A helical minibinder against an Amycolatopsis oxidoreductase

A methionine on a loop marks one end of this site, which runs across a strand to a loop bearing an arginine. The target is a deazaflavin-dependent oxidoreductase of the nitroreductase family from Amycolatopsis, possibly a single domain of it. Nothing here has been measured: every structure and outcome is a computed prediction.

Target sequence: MIFLTTTGARTGKKHRVTLGALDIDGRLVVVASAMGSPKHPAWYHNLRHNPLVTVETEAETFEAEAVLPPDRDELFAAVVEREPGFADYQARTTRVLPVVELRRLDG

Starting binder, 86 residues: SLAKLLKKLEKKLKNFKKALKKGLKNGASKKTIKKIIKKYMKQINKLIKETEKIIAKLGNPDYNELVADIAQDADDAAADALAAYN

The binder meets the target through its third helix, from Pro61 to Asp80. Each round mutates the working design, the best binder so far.

Round 1 combines E65D, D75S and D76E. Binder Glu65 lies against target Leu19, Pro41 and Trp43, hydrogen bonding to Trp43 and the Ala34 backbone. Asp75 touches target His15 and forms a salt bridge with Lys13, while Asp76 rests on target Arg10. The variant is a far poorer predicted binder, with no reliable placement on the target. The shorter aspartate may fall short of Glu65's partners, and serine cannot form a salt bridge, but the effects are inseparable.

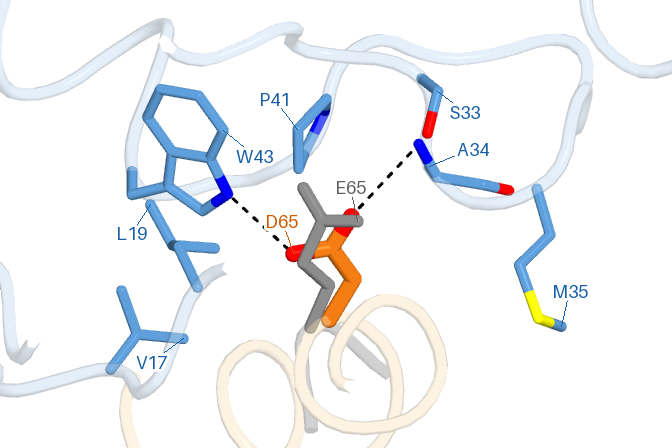
E65D, with the old side chain in gray, the new one in orange and target residues, including Ala34, Pro41 and Trp43, in blue. These views use one predicted model apiece and draw its polar contacts as dashes; only those that persist from model to model count as bonds in the text.

Round 2 makes D69N and A79I. Binder Asp69 hydrogen bonds to the backbone of target Ala42, and Ala79 grazes target Thr11. The pair underperforms in silico. Asn69 keeps the bond and Ile79 still only brushes Thr11; elsewhere, Glu65 gains contact with target Ala34 and Asp75 leaves target His15. A neutral amide may accept the backbone hydrogen bond less well than a carboxylate.

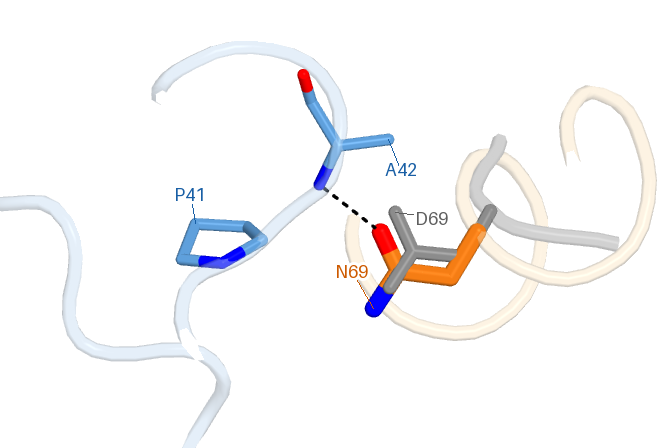
D69N beside target Pro41 and Ala42.

In round 3 the mutations are Q72E and D75N. Binder Gln72 sits against target His15 and Ala42 and hydrogen bonds to Asn46; Asp75 pairs with target Lys13. A large predicted loss follows, and the binding mode becomes uncertain. Both changes preserve shape, which points to chemistry: glutamate cannot donate a hydrogen bond as glutamine can, and asparagine lacks the charge for Lys13.

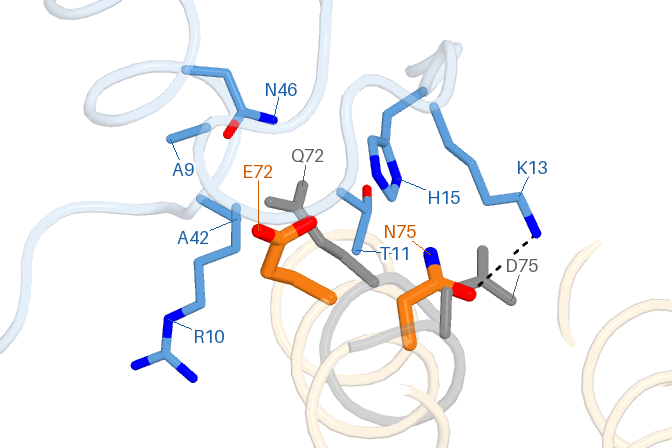
Q72E and D75N near target Lys13, His15, Ala42 and Asn46.

Round 4 brings together D62E, N64M and D69N. Binder Asp62 touches target Met35 and hydrogen bonds to Tyr89, Asn64 lies on target Thr18, and Asp69 holds the target's Ala42 backbone. This is a poorer predicted binder. Glu62 keeps Met35 but loses Tyr89, while Met64 and Asn69 retain their partners. D69N is shared with round 2, making it a suspect, though an unconfirmed one.

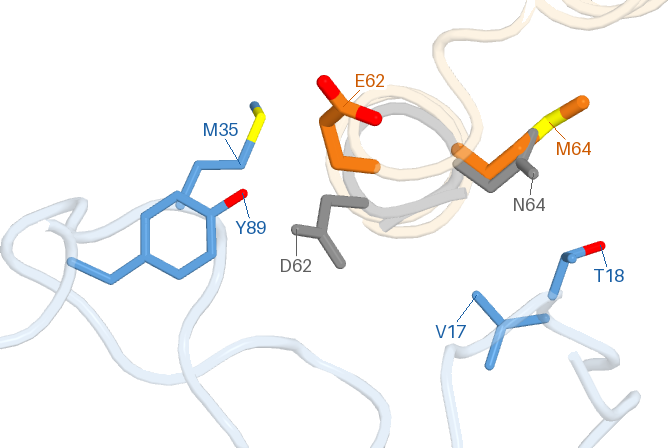
D62E and N64M with target Thr18, Met35 and Tyr89.

Round 5 tries P61Y and D62P at the start of the third helix, where Pro61 touches target Met1 and Asp62 meets target Met35 and Tyr89. The variant outperforms in silico and becomes the working design. Tyr61 stays on Met1 and Pro62 on Met35, although the Tyr89 hydrogen bond and the Asp75 salt bridge to target Lys13 disappear. Aromatic and proline rings plausibly suit the nonpolar methionines, and proline is comfortable in a helix's first turn.

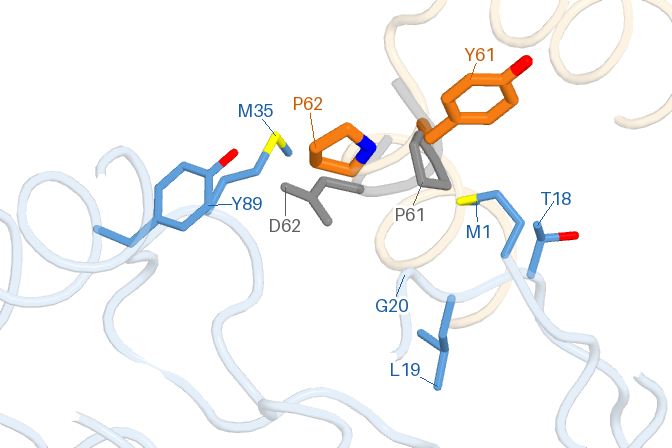
P61Y and D62P near target Met1, Met35 and Tyr89.

Round 6 pairs N15D with P62D. Binder Asn15, on the first helix, has no lasting target contact, and Pro62 rests on target Met35. The result is a predicted loss. Asp15 makes no steady contact either, while Asp62 touches Met35 and recovers the hydrogen bond to target Tyr89. As the only interface change, the return to aspartate is the likelier cause, suggesting that proline is worth more than that bond.

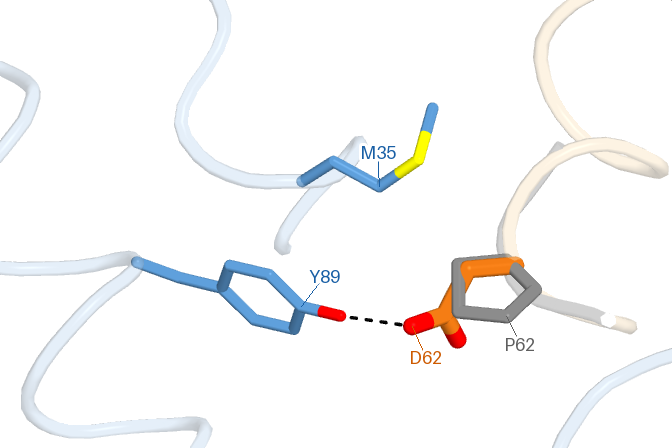
P62D beside target Met35 and Tyr89.

N64W and D69Y make up round 7. Binder Asn64 contacts target Thr18, and Asp69 now nestles against target Pro41 and Ala42 while keeping its backbone bond. The design underperforms badly in silico and finds no dependable position. Either ring could crowd the interface, and tyrosine probably cannot reproduce the short aspartate's hydrogen bond.

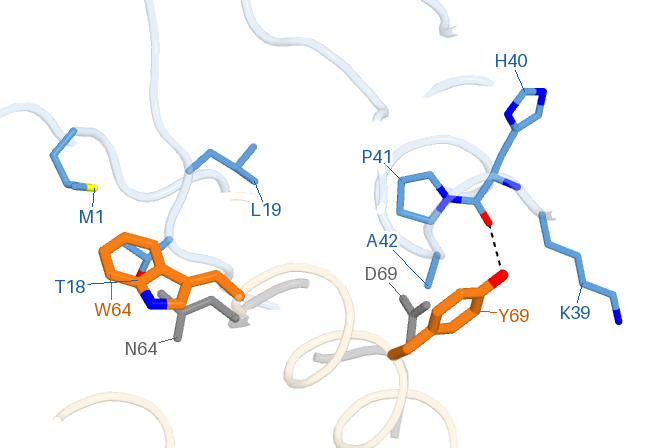
D69Y and N64W near target Thr18, Pro41 and Ala42.

Round 8 introduces Y61M and Q72Y. Binder Tyr61 covers target Met1, and Gln72 reaches target His15, Ala42 and Asn46. The predicted loss is large, leaving no trustworthy complex to inspect. Tyrosine may be too bulky and rigid for the space glutamine fills, though losing the ring at 61 could contribute.

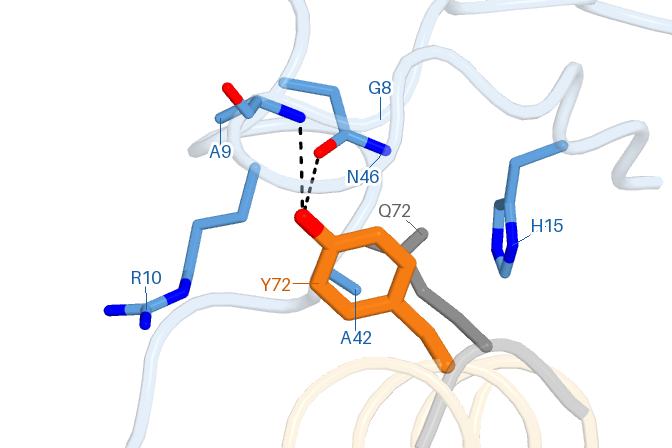
Q72Y among target His15, Ala42 and Asn46.

Round 9 applies Y63M, A68I and Q72I. Binder Tyr63 leans on target Met35, Ala68 faces target Val17, and Gln72 bonds to target Asn46. This combination is a much poorer predicted binder, and its docking is unresolved. Isoleucine at 72 has no polar group to offer Asn46, and at 68 it might push the helix away from the strand.

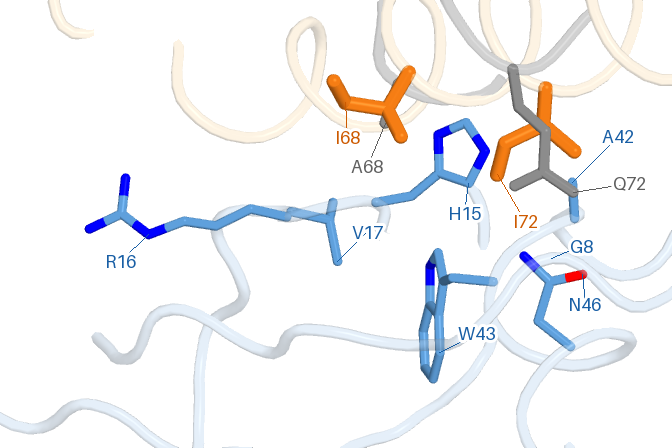
Q72I and A68I near target His15, Val17, Ala42 and Asn46.

The mutations in round 10 are N64R and D76Y, replacing the binder residues that touch target Thr18 and Arg10, respectively. In silico the variant underperforms by a wide margin, without a credible binding mode. It adds a positive charge and removes a negative one, which may be unfavorable against a site bearing Arg10 and Lys13; both new side chains are also larger.

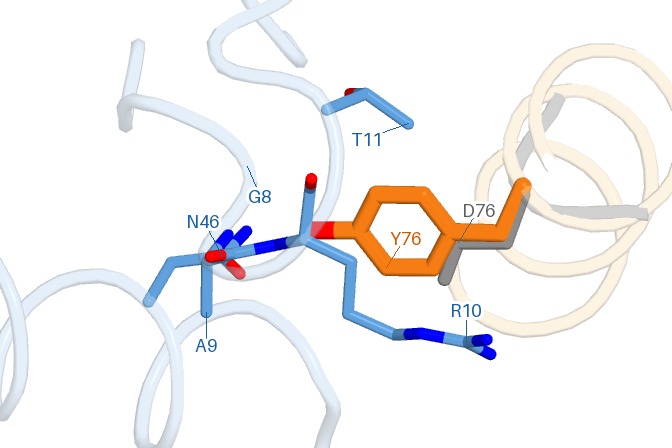
D76Y near target Arg10 and Thr11, with the variant laid onto the earlier design's pose.

Round 11 tests P62K and N64E, where binder Pro62 meets target Met35 and Asn64 meets target Thr18. The outcome is a large predicted loss. Lys62 touches Met35 and hydrogen bonds to target Tyr89, Glu64 trades packing on Thr18 for a hydrogen bond, and Asp75 slips off target His15. The added bonds evidently do not compensate, perhaps because charged groups are costly to strip of water here.

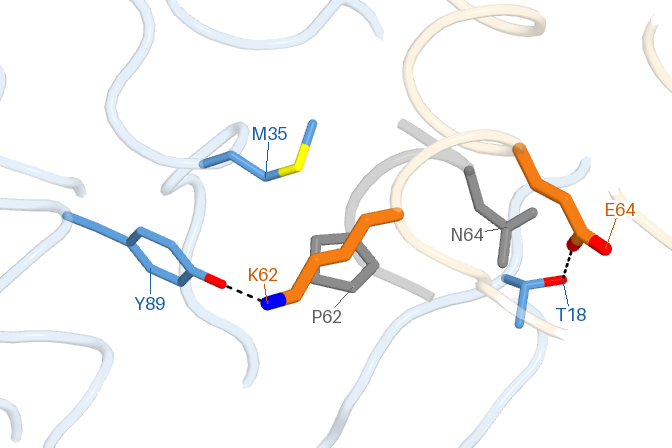
P62K and N64E with target Thr18, Met35 and Tyr89.

Round 12 couples Q72D with D75W. Binder Gln72 bonds to target Asn46, and both it and Asp75 touch target His15. The variant is a far poorer predicted binder that cannot be placed with confidence. Aspartate may lack the reach and donor group needed for Asn46, while tryptophan puts bulk where an acid lay near target Lys13.

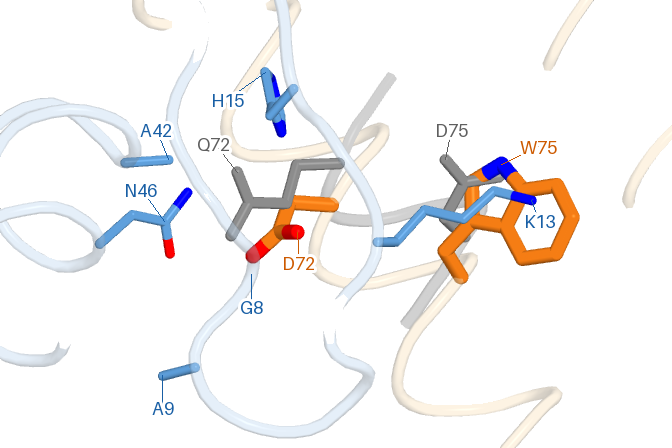
Q72D and D75W near target Lys13, His15 and Asn46.

Round 13 makes N64M and E65Y. Binder Asn64 lies on target Thr18; Glu65 touches target Leu19 and Trp43 and hydrogen bonds to Trp43 and the Ala34 backbone. This is a better predicted binder, and it takes over as the working design. Met64 stays on Thr18. Tyr65 gives up Leu19 and Trp43 but keeps the backbone bond and settles against target Ala34, Met35 and Pro41, while Asp75 regains its salt bridge to target Lys13. Tyrosine seems to suit this spot by combining a nonpolar ring with a hydrogen-bonding tip. Methionine may help too, although it also appeared in round 4's loss.

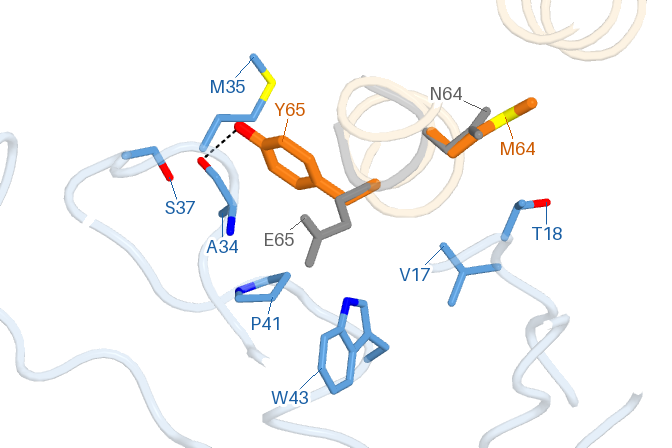
E65Y and N64M near target Thr18, Ala34, Met35 and Pro41.

Round 14 combines N15D, I54A and L66I, on the binder's first, second and third helices. None of the old residues touches the target steadily. A predicted gain results, and all three mutations enter the working design. The new residues make no steady contact either, so the interface offers no explanation; an effect on the binder's own fold is possible.

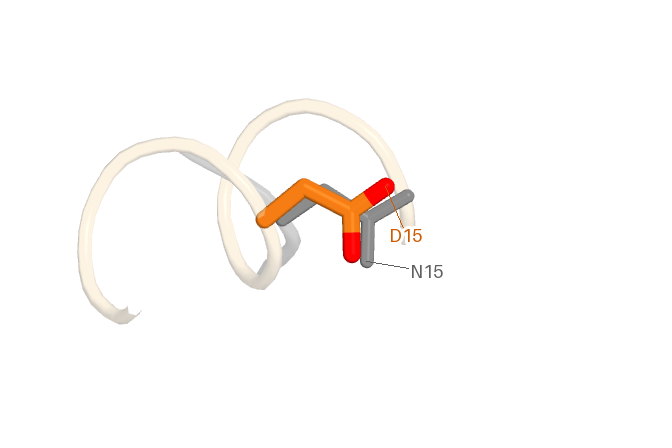
N15D, with no target residue close enough to be drawn.

In round 15, Y61Q and Q72T replace the binder's ring on target Met1 and its amide against target His15 and Asn46. The variant underperforms heavily in silico, with no convincing docked structure. Threonine is polar but probably too short to stand in for glutamine, and Gln61 offers Met1 less nonpolar surface.

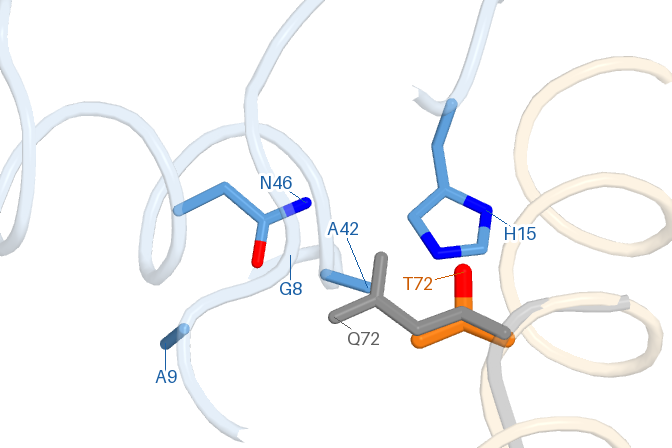
Q72T near target His15 and Asn46, with the variant laid onto the earlier design's pose.

Round 16 applies Y65Q, D69N and D80T. Binder Tyr65 and Asp69 hydrogen bond to the target backbone at Ala34 and Ala42, respectively, and Asp80 forms a salt bridge with target Arg10. The predicted loss is large, and the complex is left undefined. Removing the ring and two negative charges probably weakens several anchors at once.

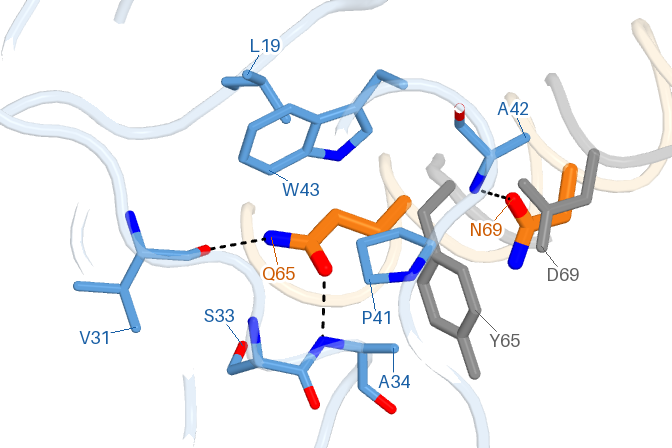
Y65Q and D69N near target Ala34, Pro41, Ala42 and Trp43.

The best design overall comes from round 14 and carries N15D, I54A, P61Y, D62P, N64M, E65Y and L66I. It is a far better predicted binder than the start, and its interface is modelled with confidence.

Final sequence: SLAKLLKKLEKKLKDFKKALKKGLKNGASKKTIKKIIKKYMKQINKLIKETEKAIAKLGNYPYMYIVADIAQDADDAAADALAAYN

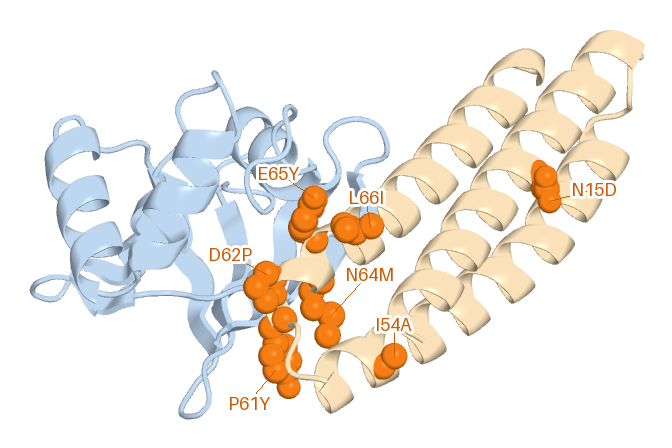
The whole final complex, with the target in pale blue, the binder in pale orange and side chains that differ from the start as orange spheres.

The predictions favor a helix with a largely nonpolar beginning and an acidic end, though mutations always came in groups, so individual preferences remain inferences. At the beginning, binder Tyr61 covers target Met1, Pro62 and Tyr63 meet target Met35, and Met64 lies on target Thr18. Position 65 appears to want a side chain that both packs and reaches the target's Ala34 backbone, as tyrosine does.

In the middle, the predictions favor a small Ala68 opposite target Val17, Asp69 on the target's Ala42 backbone, and Gln72 between target His15 and Asn46. Every variant replacing Asp69 is a predicted loss, and every one replacing Gln72 a large one. At the end, Asp75 pairs with target Lys13, and Asp76 and Asp80 with target Arg10. The computed results argue against removing these acids, adding bulk at 68, 69 or 72, and accepting charged residues at 62 or 64 for the sake of an extra hydrogen bond.